# Fitting an antibody to the Sm domain of Sm D1

This site asks a binder to cover hydrophobic side chains on β-strands while satisfying the lysines, arginines, glutamates and asparagines around them. Burying the former is generally favorable, but the latter need partners to replace any water they lose. The target was the Sm domain of the probable small nuclear ribonucleoprotein Sm D1 from Caenorhabditis elegans, and the binder was an antibody Fv.

Target sequence: KLVRFLMKLSHETVNIELKNGTQVSGTIMGVDVAMNTHLRAVSMTVKNKEPVKLDTLSIRGNNIRYIILPDPL

Starting Fv: VH: QVQLVQSGAEVKKPGSSVKVSCKASGGDTILSVISWVRQAPGQGLEYLGWILMVNSQTKYNEKFKGRVTITADKSTSTAYMELSSLRSEDTAVYYCARDDVVPEPSEEIQYWGQGTMVTVSS VL: DVVMTQSPLSLPVTLGQPASISCRSSQSLLDSNGDNDLYWFQQRPGQSPRRLIYKASNRDSGVPDRFSGSGSGTDFTLKISRVEAEDVGVYYCMQDHSPIDTFGQGTKLEIK

The two are predicted to dock like this:
Amino acid sequence: KLVRFLMKLSHETVNIELKNGTQVSGTIMGVDVAMNTHLRAVSMTVKNKEPVKLDTLSIRGNNIRYIILPDPL
Amino acid sequence: QVQLVQSGAEVKKPGSSVKVSCKASGGDTILSVISWVRQAPGQGLEYLGWILMVNSQTKYNEKFKGRVTITADKSTSTAYMELSSLRSEDTAVYYCARDDVVPEPSEEIQYWGQGTMVTVSS
Amino acid sequence: DVVMTQSPLSLPVTLGQPASISCRSSQSLLDSNGDNDLYWFQQRPGQSPRRLIYKASNRDSGVPDRFSGSGSGTDFTLKISRVEAEDVGVYYCMQDHSPIDTFGQGTKLEIK
């Protein structure tokens, strides 16, 4: 149910926290049924390190602690 | 599968430098942190510093800042630790360790190299 | 610097009996997510260190369930429910709360 909603959120910029504490901000290119999430225009921050800009990043769904969605307005 | 393979043992004279390599394989070696830790004979573990492979961001233990340089060659997935102005107190086994930023498989695990003995003697 | 203090430093144990190792940090290791930035390592004689526990209480993949970690803030404990011969070695706690990790002094576990 939530996964199907996220699969329709192409173009949205989200914030993702990984189970290891890494923070990821990026624009969704696609999400599959396993919550594998493909992002572009990524800013990634490993805990206690400076942010890194990446063109793309793919995240396995089982590494995701939570996703912070944009305000629904 | 993930492996870290370090360069071989070194015998060095005081005042010289040593450069230890740590070649990573398996998974996404670029989205990883390589840490360097040493252990003098009969002593505990001492942290030297780390490098984030994707952008070569580094941080050093202040005790060693000025003598330790950590670098990376992303094309070969290899990190290097160079220790200069060697003293007899630098005799130790030097280890690299790898933490994946986006782990694969999905379970949390840390990987260690086999260690590199560096002996500093006249 | 975050100072990590272990006790005991030497721990002789009879095979099959429980063992407990304490680690105290000079400041709280609790991060903004509610995780404790405390880790336990085992180093068997002649081998590289091996992480056993991450975030105070979680076992790394492949670590036997006789190892457990507990504690929060500044006081942490590693327990081995039943010591086996293969558990001989030195155990270290470590923190990564600060940008540079620091280790405890180590606890040498021996079979008596």

All structures and outcomes here were computed, so each statement about binding is a prediction drawn from a modelled interface. Numbering is sequential along each chain, without an antibody numbering scheme. Binder residues are labelled VH or VL, and all others belong to the target.

In the starting model, CDR-H3 lay against target Leu18, Met44 and Val46, CDR-H2 covered Lys49, Glu50 and Val52, and CDR-L1 aspartates paired with Lys47 and Arg65.

## Design 1

Mutating VH Val54 to Ile and VL Lys55 to Tyr was predicted to improve binding slightly. The longer isoleucine kept target Val52 and also reached Leu54. The tyrosine removed a positive charge near Lys47, lay against Asn20 and hydrogen-bonded to its backbone. Either mutation could have been responsible, and both entered the working design.

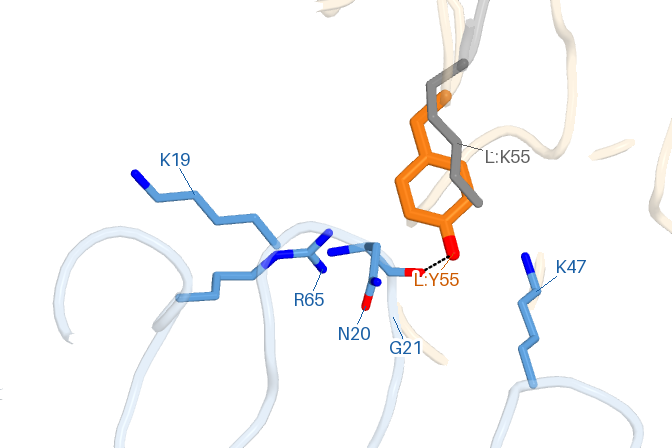
VL Lys55 to Tyr near target Asn20 and Lys47, with the old side chain gray, the new one orange and target residues blue. These views use one predicted model apiece and draw its polar contacts as dashes; some don't hold up in repeat predictions, and the text doesn't count them.

## Design 2

VL Asp96 to Asn left computed binding about the same. The backbone hydrogen bond with target Asn48 survived, suggesting that the charge was dispensable in this setting. The mutation was not kept.

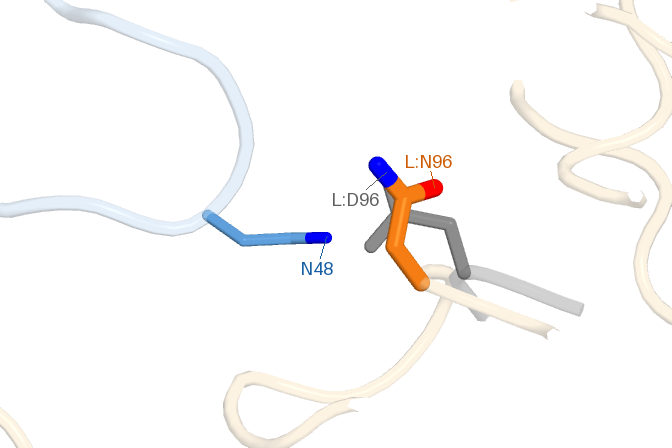
VL Asp96 to Asn beside target Asn48.

## Design 3

With VH Pro105 to Thr, predicted affinity increased greatly. The proline had made no steady contact, whereas the threonine formed a backbone hydrogen bond with target Asn63. VH Leu52 also gained Val46, although VH Glu104 left Arg60. Replacing proline frees the backbone and restores an amide hydrogen, which may have let CDR-H3 settle more favorably. This became the working design.

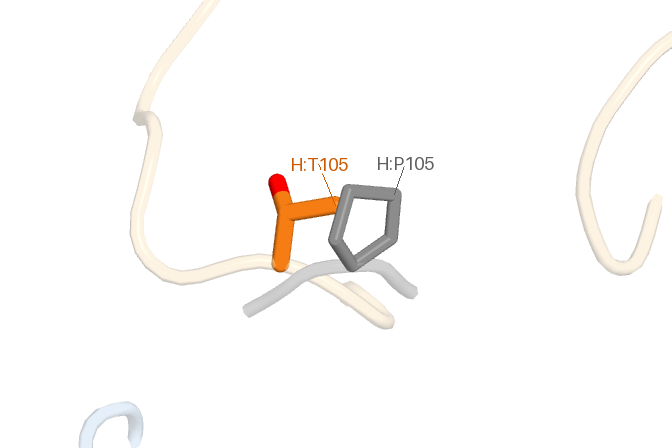
VH Pro105 to Thr, with no target residue close enough to be drawn.

## Design 4

VH Ser106 to Ala was predicted to impair binding slightly. The serine had rested against target Asn62, but alanine only grazed it and Arg60, and the neighboring bond from VH Thr105 to Asn63 disappeared. That small loosening may explain the cost, and the serine stayed.

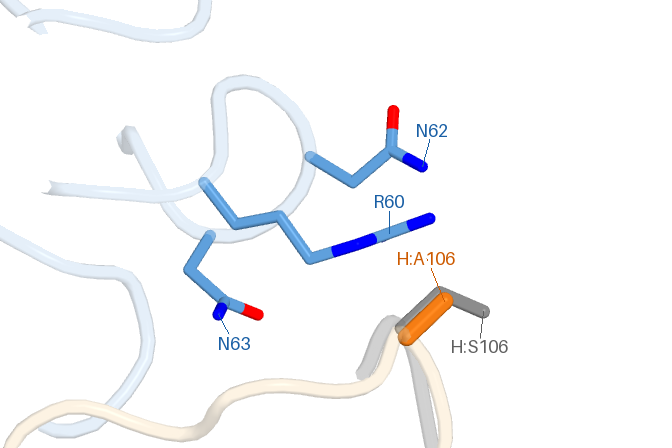
VH Ser106 to Ala near target Arg60, Asn62 and Asn63.

## Design 5

Changing VH Val101 to Met sent computed binding down sharply. Methionine retained the backbone hydrogen bonds to target Asn20 and Thr22 and the packing against Met44 and Val46. Around it, however, VH Leu31 shifted from Met44 to target Leu54, VH Leu52 lost Val46, and VH Ile54 lost target Leu54. The longer side chain probably disturbed its hydrophobic neighbors, and valine was retained.

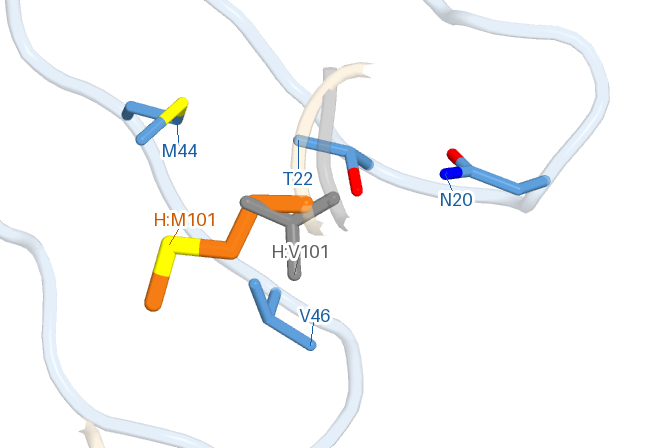
VH Val101 to Met among target Asn20, Thr22, Met44 and Val46.

## Design 6

Together, VH Ser106 to Ala and VL Tyr55 to Lys were predicted to be tolerated, with no net gain. Alanine held the contact with target Asn62 this time, while lysine gave up Asn20 and sat near the like-charged Lys47. The tyrosine's contacts thus seemed dispensable, but the working design stayed as it was.

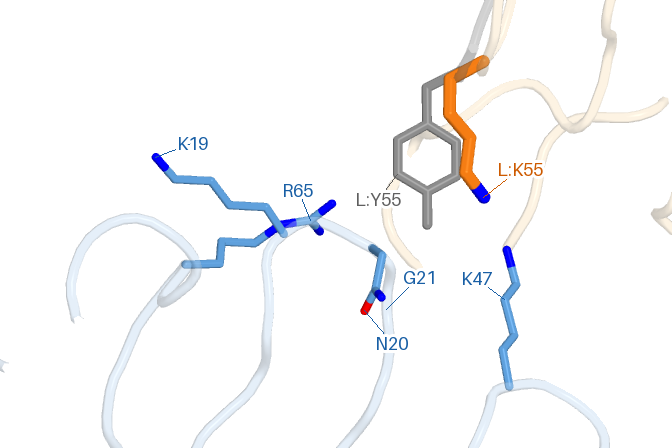
VL Tyr55 to Lys near target Asn20, Lys47 and Arg65.

## Design 7

VL His97 to Tyr made little difference to predicted affinity. Histidine had only brushed target Asn48, and tyrosine found no lasting partner. VL Asp35 traded its salt bridge with Arg65 for one with Lys47, perhaps an even exchange. The mutation was set aside.

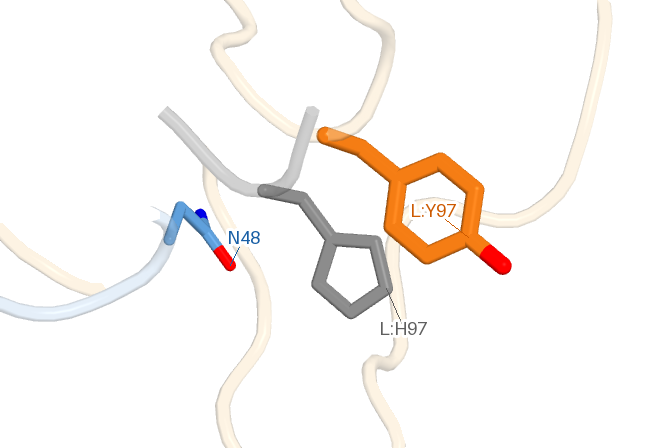
VL His97 to Tyr beside target Asn48.

## Design 8

The pair VH Gln57 to Thr and VL Tyr55 to Glu was predicted to be severely damaging. Glutamine had lain along target Lys49 and Glu50 and hydrogen-bonded to the Glu50 backbone, while tyrosine had engaged Asn20. The new complex could not be placed reliably, so its contacts offered no explanation and neither mutation could be singled out. Both were dropped.

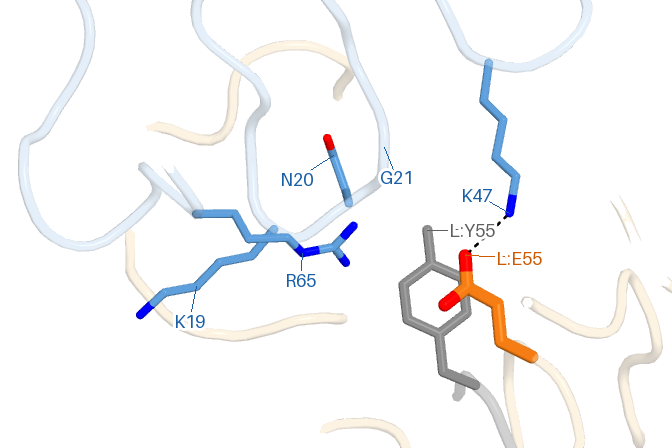
VL Tyr55 to Glu with target Lys19, Asn20, Lys47 and Arg65.

## Design 9

When VH Gln57 to Lys was combined with VL His97 to Tyr and VL Ser98 to Gln, predicted affinity decreased greatly. The lysine made a salt bridge with target Glu50 but lost glutamine's packing and backbone hydrogen bond. Both VL positions still had little or no target contact. An exposed ion pair may have been a poor substitute for the amide's fit, though the lysine was not tested alone. None was kept.

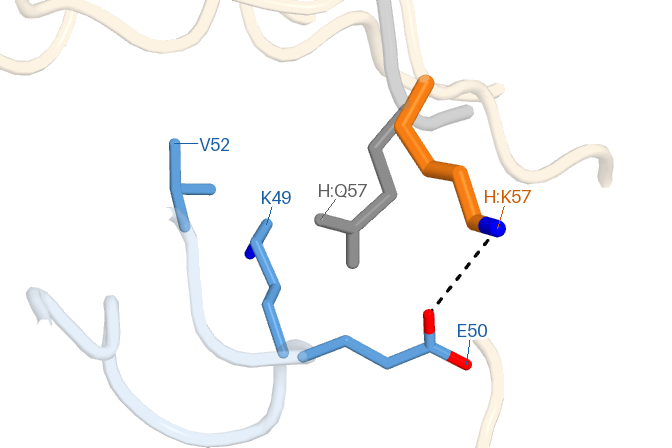
VH Gln57 to Lys near target Lys49, Glu50 and Val52.

## Design 10

VH Ile54 to Ser was predicted to impair binding greatly. Serine still touched target Val52 but no longer reached Leu54, and backbone hydrogen bonds to Asn20 and Asn48 were lost elsewhere. A small hydroxyl group probably suited this greasy patch poorly, and isoleucine remained.

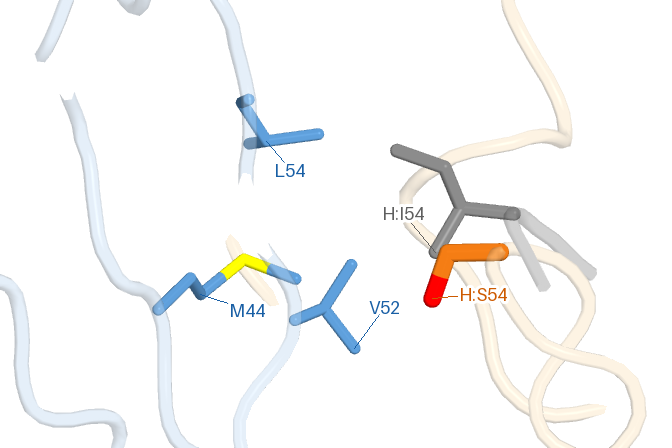
VH Ile54 to Ser facing target Met44, Val52 and Leu54.

## Design 11

Combining VH Val33 to Asp, VH Ile54 to Val and VL Tyr55 to Lys left computed binding essentially unchanged. Aspartate kept the packing against target Lys49 and added a salt bridge to it, while valine lost target Leu54 and lysine exchanged Asn20 for proximity to Lys47. The effects may have cancelled, or each may have been small. Nothing was carried forward.

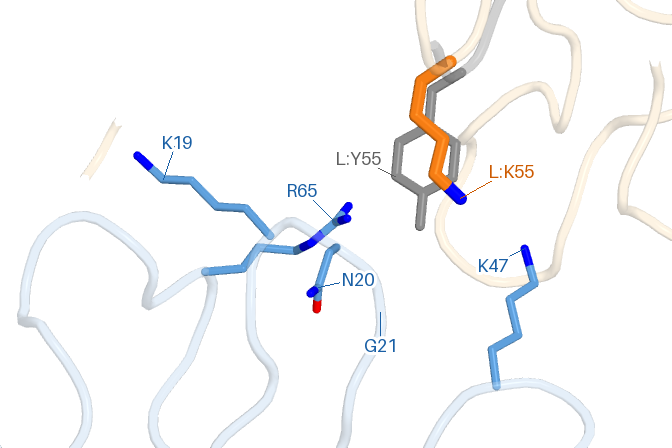
VL Tyr55 to Lys beside target Asn20, Gly21 and Lys47.

## Design 12

VH Ser106 to Ala, VL Tyr55 to Lys and VL His97 to Tyr were jointly predicted to be neutral. Alanine stayed against target Asn62, and the new tyrosine made a backbone hydrogen bond with Asn48. The lysine left Asn20 and approached both Lys47 and Arg65, and VL Asp31 lost its salt bridge to Lys47. The polar contacts had apparently rearranged without net benefit, and the working design stood.

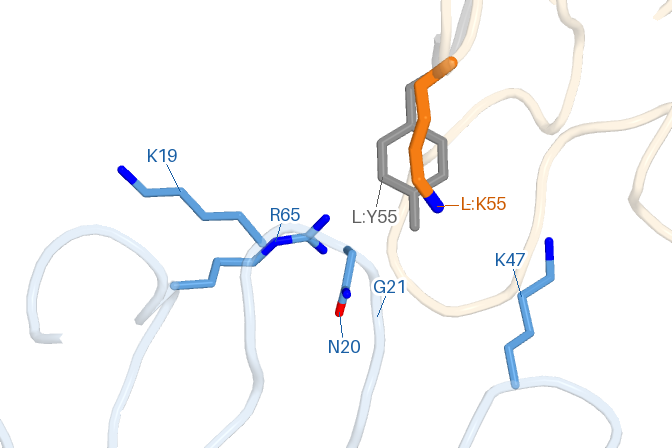
VL Tyr55 to Lys with target Asn20, Lys47 and Arg65.

## Design 13

VH Ser106 to Ala, VL Asp60 to Leu and VL Ser98 to Thr were jointly predicted to be advantageous. Alanine exchanged firm contact with target Asn62 for glancing contacts with Lys19, Asn62 and Asn63. Threonine just reached Asn48, and VL position 60 had no steady contact before or after. Elsewhere, VH Glu108 settled against Asn20 and VL Asn33 against Arg65, while VL Asp35 moved away from the like-charged Glu17. The benefit may therefore have been indirect, and it could not be assigned to one mutation. All three joined the working design.

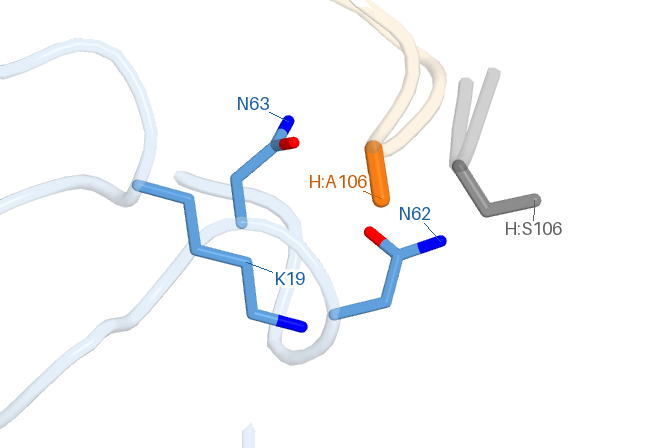
VH Ser106 to Ala near target Lys19, Asn62 and Asn63.

## Design 14

After VH Ser32 to Thr, predicted affinity held steady. Neither residue engaged the target consistently, so the added methyl group presumably had nothing to cover. Serine was retained.

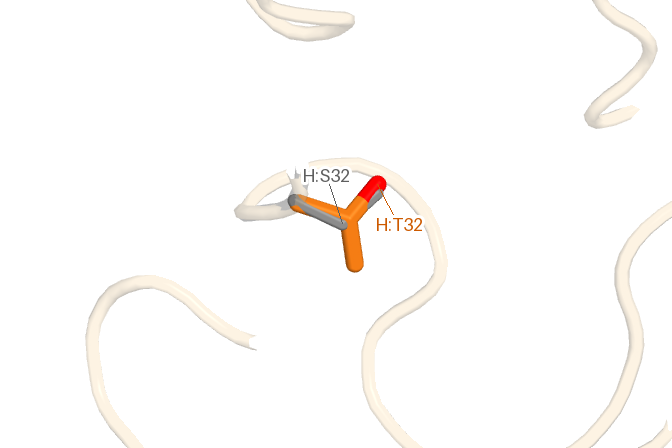
VH Ser32 to Thr, with no target residue near enough to be shown.

## Design 15

VH Asn55 to Leu was predicted to be highly damaging and was discarded. Asparagine had only skimmed target Pro51 and Val52, and the leucine variant gave no dependable binding geometry. Such light contacts did not explain the loss, although asparagine can adopt turn conformations that leucine disfavors and may have shaped CDR-H2.

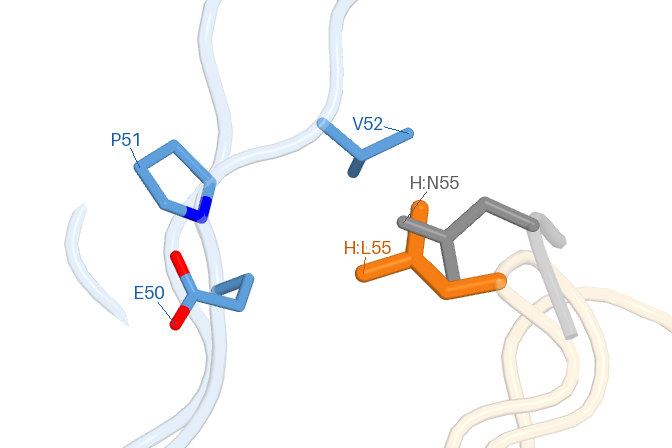
VH Asn55 to Leu near target Glu50, Pro51 and Val52.

## Design 16

With VH Gln57 to Arg, computed binding went down steeply. No trustworthy placement emerged to show what replaced glutamine's contacts with target Lys49 and Glu50. Threonine, lysine and arginine had now all appeared in much poorer designs, suggesting that glutamine's length and neutral amide mattered. Glutamine stayed.

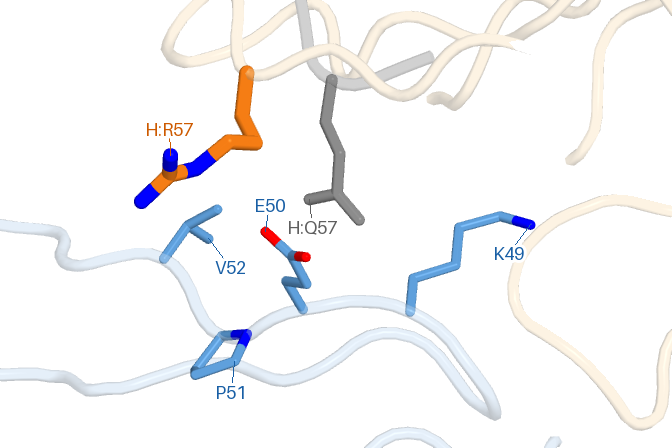
VH Gln57 to Arg with target Lys49, Glu50, Pro51 and Val52.

## Design 17

Pairing VH Val102 to Phe with VH Ala106 to Gly left predicted affinity about level. Phenylalanine kept target Leu18, Leu57 and Ile59 and added Met44, while glycine remained marginal at Asn62 and Asn63. The loop gained backbone hydrogen bonds to Asn62, but VH Val101 lost Met44 and its bond to Thr22. Contacts seemed merely redistributed, and neither mutation was adopted.

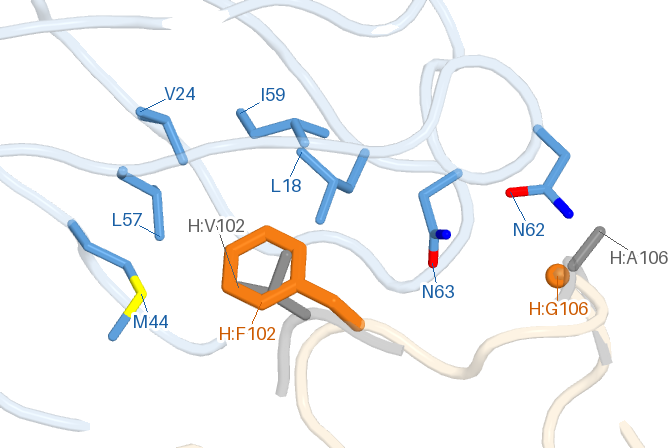
VH Val102 to Phe and VH Ala106 to Gly among target Leu18, Met44, Leu57, Ile59, Asn62 and Asn63.

## Design 18

On its own, VL Tyr55 to Lys was predicted to improve binding. In this background tyrosine had hydrogen-bonded to the backbone of target Lys19, and lysine lost that bond while placing a positive charge near Lys47. These contacts did not explain the gain. Earlier designs with this reversion had been neutral, but they differed at other positions too. The lysine returned to the working design.

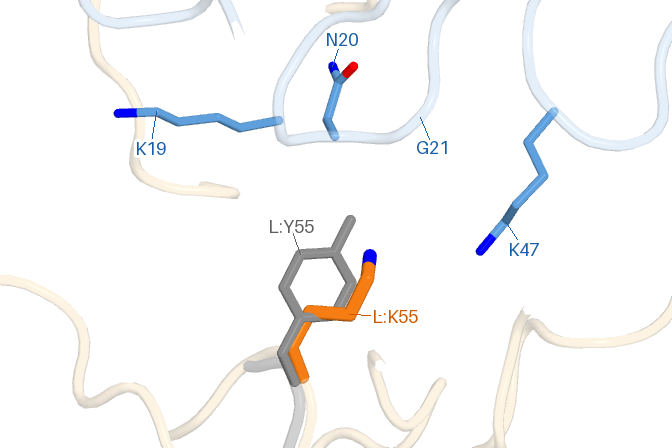
VL Tyr55 to Lys near target Lys19, Asn20, Gly21 and Lys47.

## Design 19

VH Ile54 to Val, VL His97 to Tyr and VL Thr98 to Ser together scarcely altered computed binding. Valine again lost target Leu54. Tyrosine preserved the backbone hydrogen bond that histidine by now made with Asn48, and serine added another, possibly compensating. The working design was unchanged.

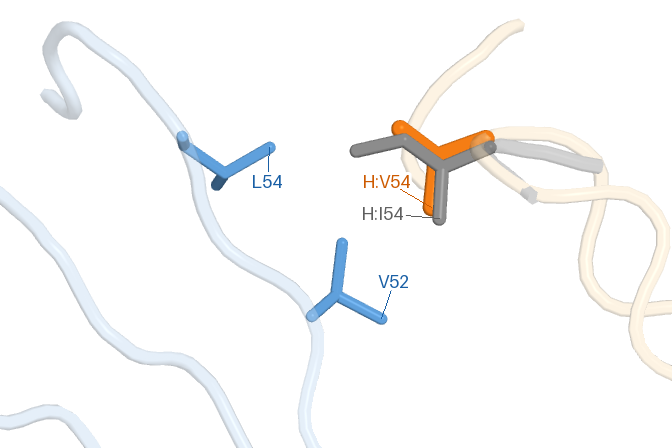
VH Ile54 to Val facing target Val52 and Leu54.

## The final design

Design 18 was the best overall, with predicted binding far better than at the start and a confidently modelled interface. It carried VH Val54 to Ile, VH Pro105 to Thr, VH Ser106 to Ala, VL Asp60 to Leu and VL Ser98 to Thr.

Final Fv: VH: QVQLVQSGAEVKKPGSSVKVSCKASGGDTILSVISWVRQAPGQGLEYLGWILMINSQTKYNEKFKGRVTITADKSTSTAYMELSSLRSEDTAVYYCARDDVVPETAEEIQYWGQGTMVTVSS VL: DVVMTQSPLSLPVTLGQPASISCRSSQSLLDSNGDNDLYWFQQRPGQSPRRLIYKASNRLSGVPDRFSGSGSGTDFTLKISRVEAEDVGVYYCMQDHTPIDTFGQGTKLEIK

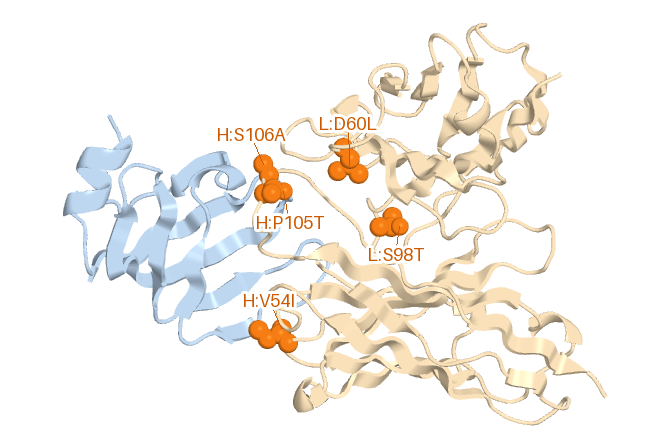
The final complex, with the target pale blue, the binder pale orange and side chains that differ from the start as orange spheres.

## What this target wants from a binder

The predictions favored well-fitted hydrophobic side chains at the center. VH Val101 covered target Met44 and Val46, and VH Val102 covered Leu18, Leu57 and Ile59, where phenylalanine was also tolerated alongside a second mutation. VH Ile54 spanned target Val52 and Leu54, with valine acceptable in combinations.

Around that center, they favored backbone hydrogen bonding: VH Gln57 reaching the main chain of Glu50, and CDR-H3 engaging Asn20, Thr22 and Asn63. Threonine in place of proline at VH position 105 gave the largest predicted gain. VL Asp35 met Arg65, and VL Asp37 and VL Asp96 met Lys47, although the need for these charges was not established. Simple charge matching was an unreliable guide, since VL Lys55 was ultimately preferred beside Lys47.

The predictions argued against lengthening VH Val101 to methionine, putting a small polar residue at VH position 54, replacing VH Gln57, or exchanging VH Asn55 for leucine, however little that asparagine appeared to touch.